Target (mycothiol acetyltransferase from Micrococcales, possibly one domain of it): MTLSRSTTGGATQGRSAIRVRPAGEDDLASIARIERRAARGANLDQVRLAMADPGRLVVVATIDDAVAGWAKTHWWPYSDGPAPVGHYLGGITVDPEARRRGVGAALTQARMDWVSGRASFVCYVVNATNAASIALHRRWGFHEVARATSFHTIQFTGGSGVLLRAGLDGMPQEA
Starting nanobody, the first parent: QVQLQESGGGLVQPGGSLRLSCAASGTISSDYVLGWYRQAPGKERELVASIFSDGSTIYAESVEGRFTISRDNVKNTLYLQMNSLKPEDTAMYYCRDFTSNSWGQGTQVTVSS

Modelled complex:
Amino acid sequence: MTLSRSTTGGATQGRSAIRVRPAGEDDLASIARIERRAARGANLDQVRLAMADPGRLVVVATIDDAVAGWAKTHWWPYSDGPAPVGHYLGGITVDPEARRRGVGAALTQARMDWVSGRASFVCYVVNATNAASIALHRRWGFHEVARATSFHTIQFTGGSGVLLRAGLDGMPQEA
Amino acid sequence: QVQLQESGGGLVQPGGSLRLSCAASGTISSDYVLGWYRQAPGKERELVASIFSDGSTIYAESVEGRFTISRDNVKNTLYLQMNSLKPEDTAMYYCRDFTSNSWGQGTQVTVSS
């Protein structure tokens, strides 16, 4: 699924649309660059494996054909306490120079749409101190279902993480 | 909580236009994401467009430039203006409030000569 995003609330003259598309092999250099600019790191072999996995999504967001951010989903095939088997929103990184332009929202919308075609719910885990991320995800219907020191293989600085879940069911059934 | 009801579908010739409406009852979050989905027979549902509380919008590439999503906050109504309609736009169209995960019942759009 390819999506594009534009802003319509104010002076919109000269703004470029954000486009989101599946990541390809040619995007790996841009992903590595964005990770470095954000003072993070990515294992590109793991990104490549995720791109090849039909049960996962890796997307890039572009502005004027330049990659401005990327995001992925995870699939966990086992439960870990309150953290269920299923789809999770994974990491998201936005180029620092492209922040506050809606790139993160566009990447999140694309992942929510993709999972909605494949599952009845989606999860997200986050550090309990990241109140901004928790509040932001409420827009897509995420609500807190558990707190723990870890979920699956994910550990949290400060020893506390939050598991959030959004329902994706509710579309009318056939008559 | 939130109940949604679509209207405005129908039969139209290729190149024609329709405007879909989605009336909401109940409270829509002030920090909303609202969207239109469509599903054709035998196909997976797909996102057509979303609108955010800050007025920004997202469109599927297949409809960009032809469809416009908008919201009237006073009437509590979401719209989809569909222009230059094509046979491949034929589908049941559903509105969705992502925050409450509420869906409408759908309205049929059929584009046929």

Mycothiol acetyltransferase catalyzes the last step of mycothiol synthesis. Nothing here has been tested at the bench: every structure, and every effect described, comes out of a prediction model. Residues are numbered sequentially along each chain.

The site has three parts. The target's first strand, Met1 to Ser6, lies beside the binder's CDR2, where Thr57, Tyr59 and Glu61 pair with it backbone to backbone. Next to it, helix residues Ala105, Ala106, Gln109 and Asp113, with Arg139 and Trp140, face Val33, Ser50, Phe52, Ile58 and Phe98 of the binder. Asp31 forms a salt bridge with Arg139. Finally, the loop from Gly167 to Pro172 meets Asn101 and the framework residues Arg45, Tyr94 and Trp103.

## Round 1: D31Y/N101H

The edits fall in CDR1 and CDR3. In the parent, Asp31 packs against the target's Arg139 and forms a salt bridge with it, while the side chain of Asn101 hydrogen-bonds to the backbone of Gly167 and Asp169.

The double edit is predicted to bind far worse, and the parent stays. The model places neither new side chain with confidence. A likely factor is charge: tyrosine cannot replace the salt bridge to Arg139. The share due to His101 is unresolved.

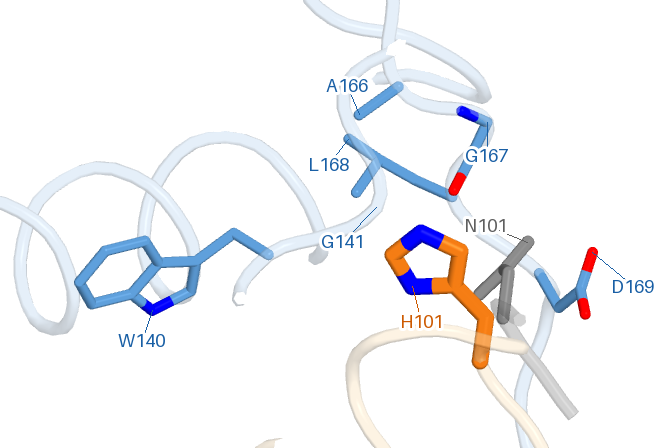
N101H in close-up, with the old side chain gray, the new one orange and target residues including Gly167, Leu168 and Asp169 blue. Each close-up shows one of several predicted models, with close polar atoms joined by dashes; some don't hold up in repeat predictions, and the text doesn't count them.

## Round 2: G55S/I58L

Both edits sit in CDR2. Gly55 offers a backbone hydrogen bond to the target's Thr8; Ile58 packs on Leu3, Arg5, Ala106 and Gln109.

Predicted binding is essentially unchanged, so the parent is kept. Leu58 still packs on Leu3, Arg5 and Gln109, and Ser55 makes only slight contact with Thr8. Isoleucine and leucine are similar in size and equally greasy, which probably explains why so little changes at 58.

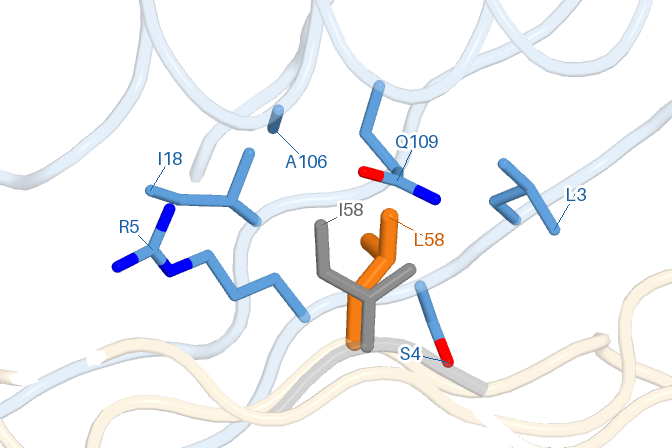
I58L in close-up, beside the target's Leu3, Arg5, Ala106 and Gln109.

## Round 3: V33M/S50L

Val33 in CDR1 packs on the target's Arg139 and Trp140. Ser50, at the start of CDR2, hydrogen-bonds to Gln109.

This pair strongly underperforms the parent in silico and is dropped. Neither new residue gets a reliable position. Leucine cannot hydrogen-bond through its side chain, so Gln109 probably loses its polar partner; what Met33 contributes cannot be separated out.

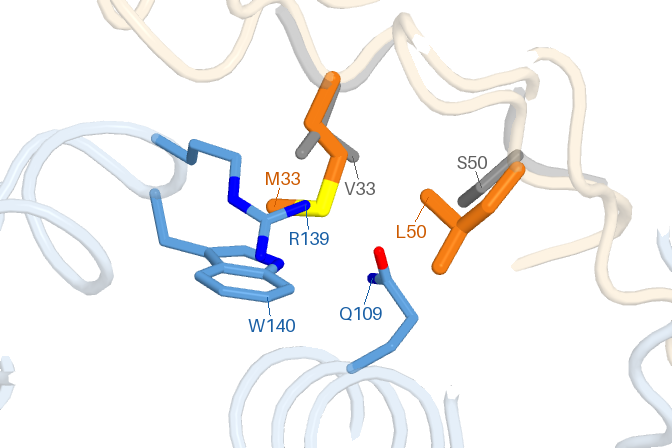
V33M and S50L laid onto the earlier design's pose, near the target's Gln109, Arg139 and Trp140.

## Round 4: S56G/I58G

Two CDR2 side chains are removed. Ser56 hydrogen-bonds to the target's Arg5 and packs on Thr7; Ile58 covers Leu3, Arg5, Ala106 and Gln109.

Predicted binding is much weaker, and the parent remains in place. The model is unsure where either glycine sits. With no side chain at 58, the greasy contact with Leu3 and Ala106 is presumably lost, though the two edits are not tested apart.

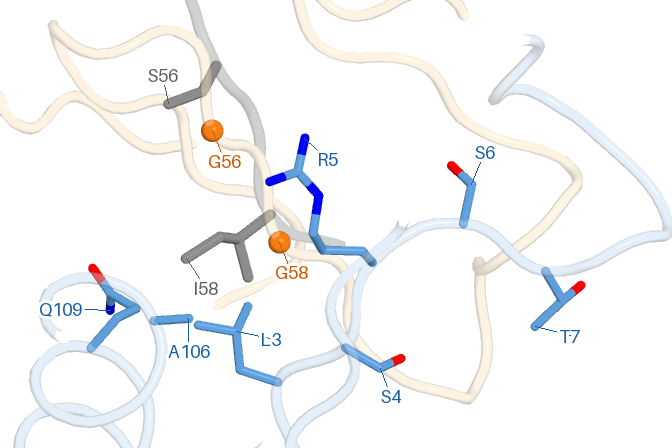
S56G and I58G in close-up, with target residues from Leu3 to Thr7, Ala106 and Gln109.

## Round 5: Y59W/R96I

Tyr59, in CDR2, pairs backbone to backbone with the target's Ser4. Arg96, in CDR3, only grazes Ser116, Gly167 and Leu168.

The double edit outperforms the parent in silico and becomes the new parent. Trp59 keeps the pairing with Ser4 and now packs on Ser4, Arg5, Ser6, Gln13 and Ala17. Ile96 has no steady target contact. Tryptophan's larger aromatic surface may help, but this round cannot divide the gain between the two edits.

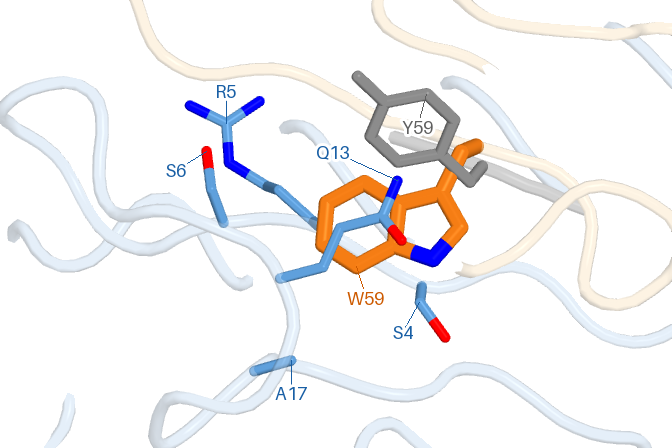
Y59W in close-up, with the target's Ser4, Arg5, Ser6, Gln13 and Ala17.

## Round 6: T57D/F98L

Thr57, in CDR2, holds the target's Ser6 through backbone hydrogen bonds. Phe98, in CDR3, packs on Trp140.

The result is predicted to bind far worse; the parent is unchanged. Asp57 keeps the backbone bonds and adds a hydrogen bond to Ser6, yet Leu98 makes only faint contact with Gln109, Arg139, Trp140 and Gly141. Losing an aromatic ring beside Trp140 is a plausible cause, though a cost from Asp57's new charge cannot be excluded.

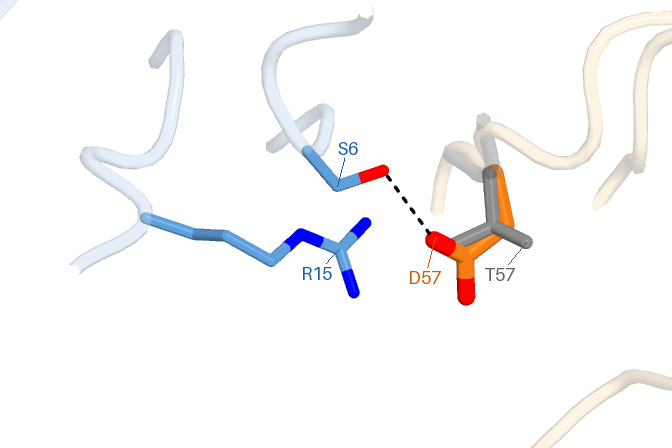
T57D in close-up, near the target's Ser6 and Arg15.

## Round 7: D31G/S50Q

Asp31 again supplies the salt bridge to the target's Arg139, and Ser50 the hydrogen bond to Gln109.

In silico, this pair falls far short of the parent and is not carried forward. Both replacements are placed without confidence. Glycine removes the negative charge facing Arg139, a probable loss. Glutamine stays polar but is much larger than serine, so polarity alone may not be enough at 50.

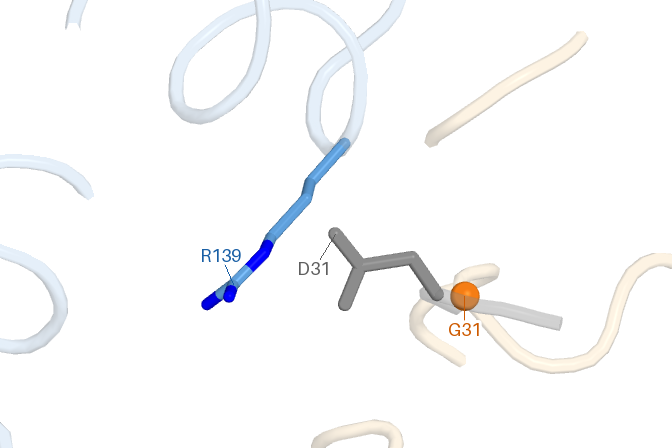
D31G laid onto the earlier design's pose, facing the target's Arg139.

## Round 8: F98Y/N101V

Both edits are in CDR3. Phe98 packs on the target's Trp140, and the Asn101 side chain hydrogen-bonds to the backbone of Gly167.

Predicted binding is far weaker, so the parent holds. The model settles on no dependable position for Tyr98 or Val101. Valine's side chain cannot make the hydrogen bond that asparagine made, which may account for part of the drop; the effect of Tyr98 remains open.

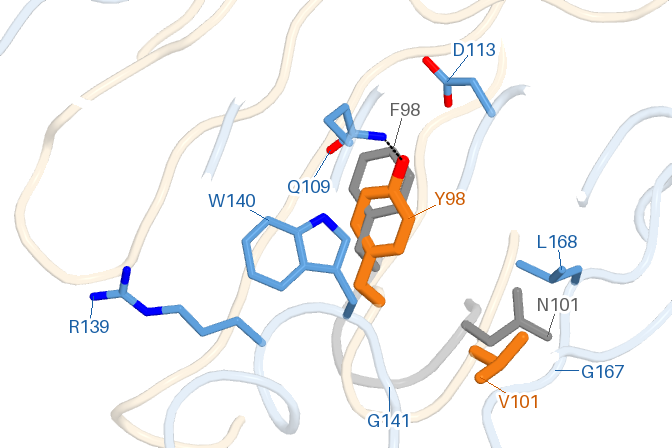
F98Y and N101V in close-up, with target residues including Gln109, Trp140, Gly167 and Leu168.

## Round 9: F52Y

This single edit is in CDR2, where Phe52 packs on the target's Arg5, Ala105 and Trp140.

The edit is predicted to bind worse than the parent, which stays. Tyr52 keeps all three packing contacts and adds a hydrogen bond to the backbone of Ala105. Elsewhere, Thr57 loses a backbone hydrogen bond to Ser6, and Trp103 no longer packs on Pro172. Those losses may outweigh the added polar contact.

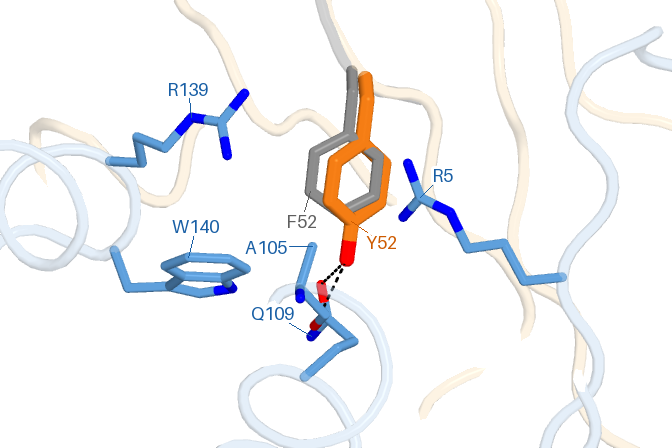
F52Y in close-up, against the target's Arg5, Ala105 and Trp140.

## Round 10: D31G/I58Q

Asp31 forms the salt bridge with the target's Arg139, and Ile58 packs on Leu3, Arg5 and Gln109.

The pair does much worse than the parent in predicted binding and is set aside. Neither Gly31 nor Gln58 is confidently positioned. The edits remove a charge beside Arg139 and put a polar group where a greasy one sat by Leu3; either could be responsible.

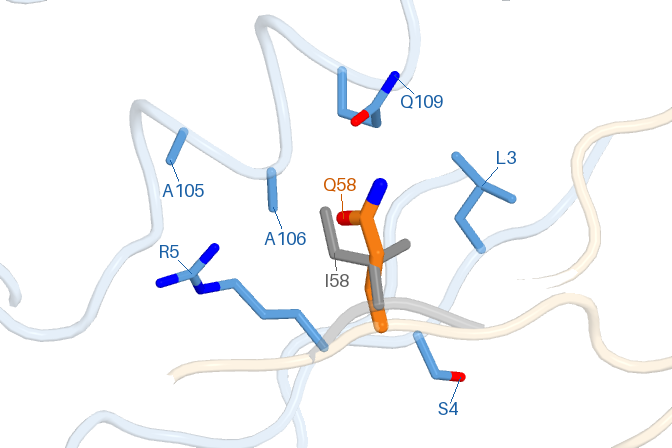
I58Q laid onto the earlier design's pose, among target residues including Leu3, Arg5, Ala106 and Gln109.

## Round 11: G55S/S56L

In the current parent, Gly55 has no steady target contact, while Ser56 hydrogen-bonds to the target's Arg5.

Predicted binding is stronger, and both edits enter the parent. The contacts do not explain why: Ser55 still has no steady partner, and Leu56 only skims Gly102 and Ala105. Asp31 trades its salt bridge for a backbone hydrogen bond to Arg139, and Phe52 stops packing on Arg5. Credit belongs to the pair, not to either edit.

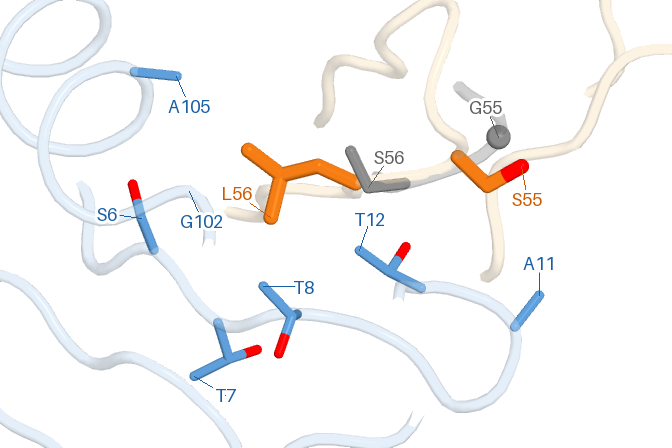
G55S and S56L in close-up, with target residues including Ser6, Thr7, Thr8, Gly102 and Ala105.

## Round 12: S55E/L56Y

The same two CDR2 positions change again. Ser55 has no steady contact, and Leu56 lightly meets the target's Gly102 and Ala105.

This version underperforms the parent in silico by a wide margin, so Ser55 and Leu56 remain. Tyr56 gains packing on Arg5, while Glu55 finds no steady contact. The listed contacts offer no reason for so large a drop, and the edits are not separated.

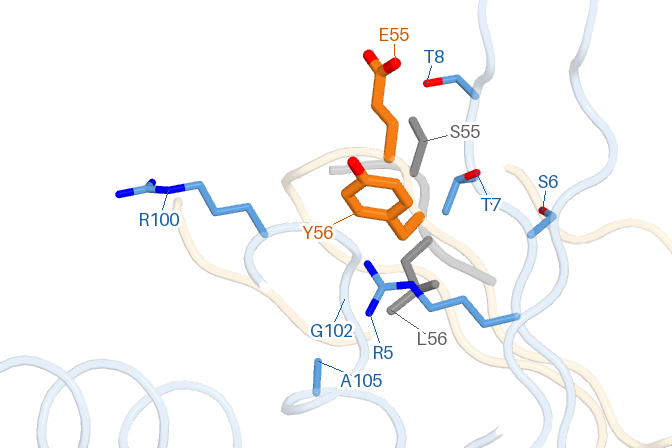
S55E and L56Y in close-up, with target residues including Arg5, Ser6, Gly102 and Ala105.

## Round 13: I58L

The Round 2 change at 58 returns, now alone and in a different parent. Ile58 packs on the target's Ala106 and Gln109.

The edit is predicted to bind better and joins the parent. Leu58 keeps both contacts and adds Met1 and Leu3. More greasy contact is the likely reason. Since the same residue, paired with G55S, made little difference earlier, its benefit may depend on the surrounding CDR2.

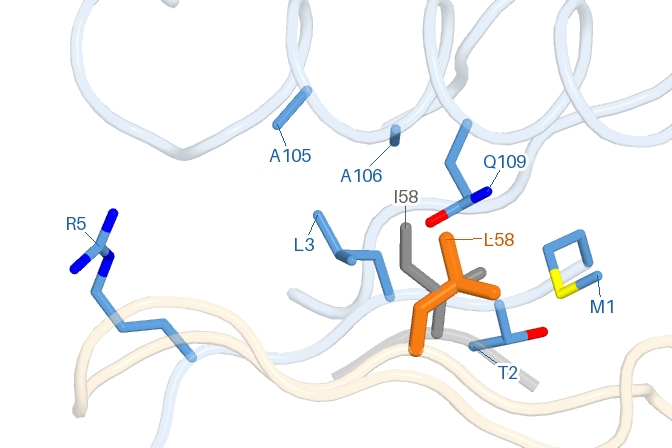
I58L in close-up, with target residues including Met1, Leu3, Ala106 and Gln109.

## Round 14: I96R

This edit restores the starting residue at 96 in CDR3, where Ile96 has no steady target contact.

Predicted binding is weaker, and the parent keeps Ile96. Arg96 hydrogen-bonds to the target's Ser116, but Arg45 loses its own hydrogen bond to that residue, and Asp31 loses its backbone bond to Arg139. The new bond may therefore be more a replacement than a gain.

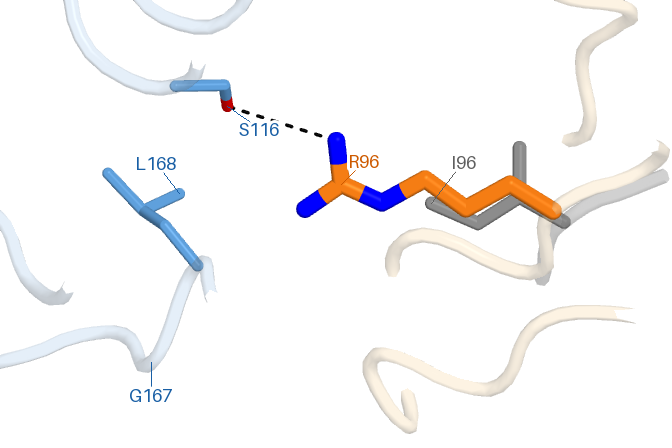
I96R in close-up, near the target's Ser116, Gly167 and Leu168.

## Round 15: W59Y

Here the starting residue returns at 59. In this parent Trp59 pairs backbone to backbone with the target's Thr2 and packs on Thr2, Leu3 and Ser4.

The reversal is predicted to bind far worse, so Trp59 stays. Tyr59 pairs with Ser4 instead and loses the packing, even as Asp54 gains a salt bridge with Arg139 and Glu64 a hydrogen bond to Ser4. Tryptophan's larger surface probably matters here.

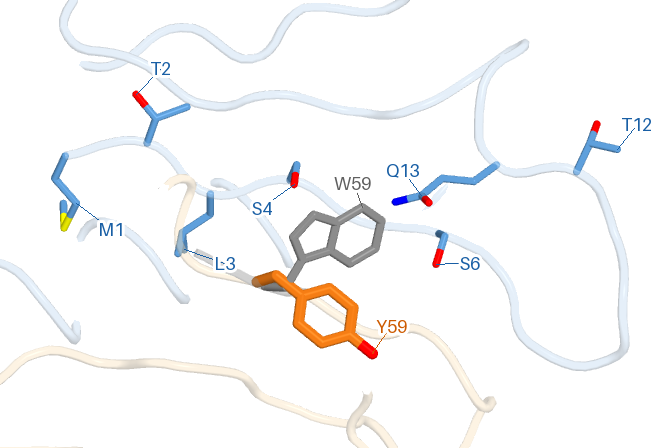
W59Y in close-up, along the target's first strand, including Thr2, Leu3 and Ser4.

## Round 16: Y32L/V33K

Both edits are in CDR1. Tyr32 lightly touches the target's Arg139, and Val33 packs on Arg139 and Trp140.

The pair is predicted to bind much worse, leaving the parent as it was. Neither new side chain is placed reliably. Lysine brings a positive charge close to Arg139, so repulsion is a reasonable suspect, though Leu32 may contribute.

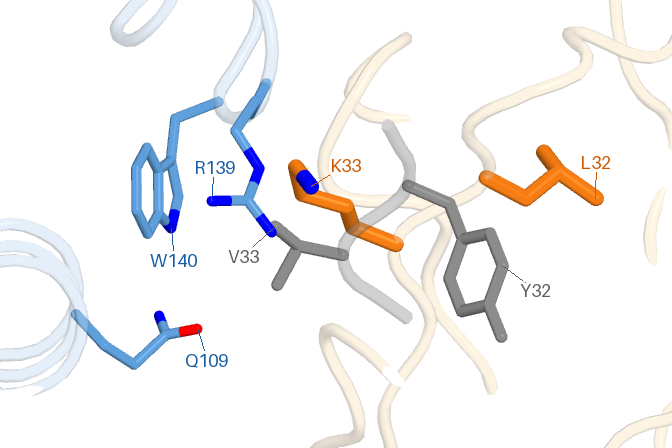
Y32L and V33K laid onto the earlier design's pose, near the target's Gln109, Arg139 and Trp140.

## The design that remains

The last parent is the overall best, predicted to bind far better than the starting nanobody. It carries G55S, S56L, I58L, Y59W and R96I.

Final design: QVQLQESGGGLVQPGGSLRLSCAASGTISSDYVLGWYRQAPGKERELVASIFSDSLTLWAESVEGRFTISRDNVKNTLYLQMNSLKPEDTAMYYCIDFTSNSWGQGTQVTVSS

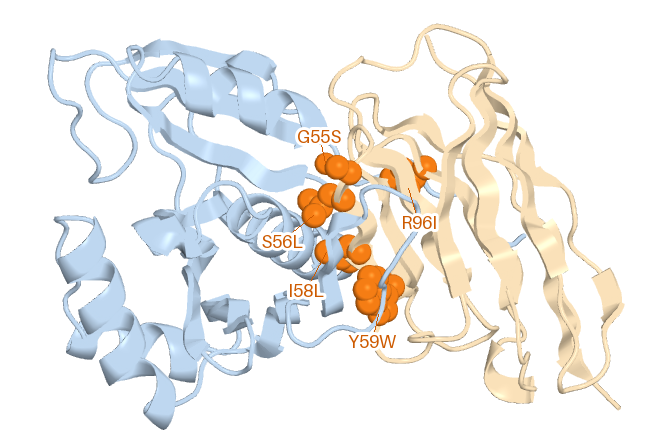
The whole final complex, target pale blue and binder pale orange, with side chains that differ from the start as orange spheres.

## What this target wants from a binder

The predictions favor a CDR2 that runs along the target's first strand and covers it with greasy side chains. Position 59 gives the clearest lesson: tryptophan does better than tyrosine, and undoing it alone is costly. At 58, leucine is favored in the final setting, while glycine and glutamine appear only in pairs that fare badly. Ser55 and Leu56 help as a pair, for reasons the contacts leave unclear.

Around Trp140, the predictions favor Phe52 over tyrosine, and Phe98 and Val33 are best kept. Leucine or tyrosine at 98, and methionine or lysine at 33, all occur in losing pairs, so their individual costs are uncertain.

Polar positions call for similar caution. Asp31 suits positively charged Arg139, small Ser50 reaches Gln109, and Asn101 holds the backbone of the Gly167 loop. Every replacement tried at these three accompanies a large predicted loss, but always alongside another edit. At 96, isoleucine is favored over arginine even without a steady contact of its own.

What to avoid, then, is polar or missing side chains at 58, added positive charge near Arg139, and trading an established contact for a single new hydrogen bond.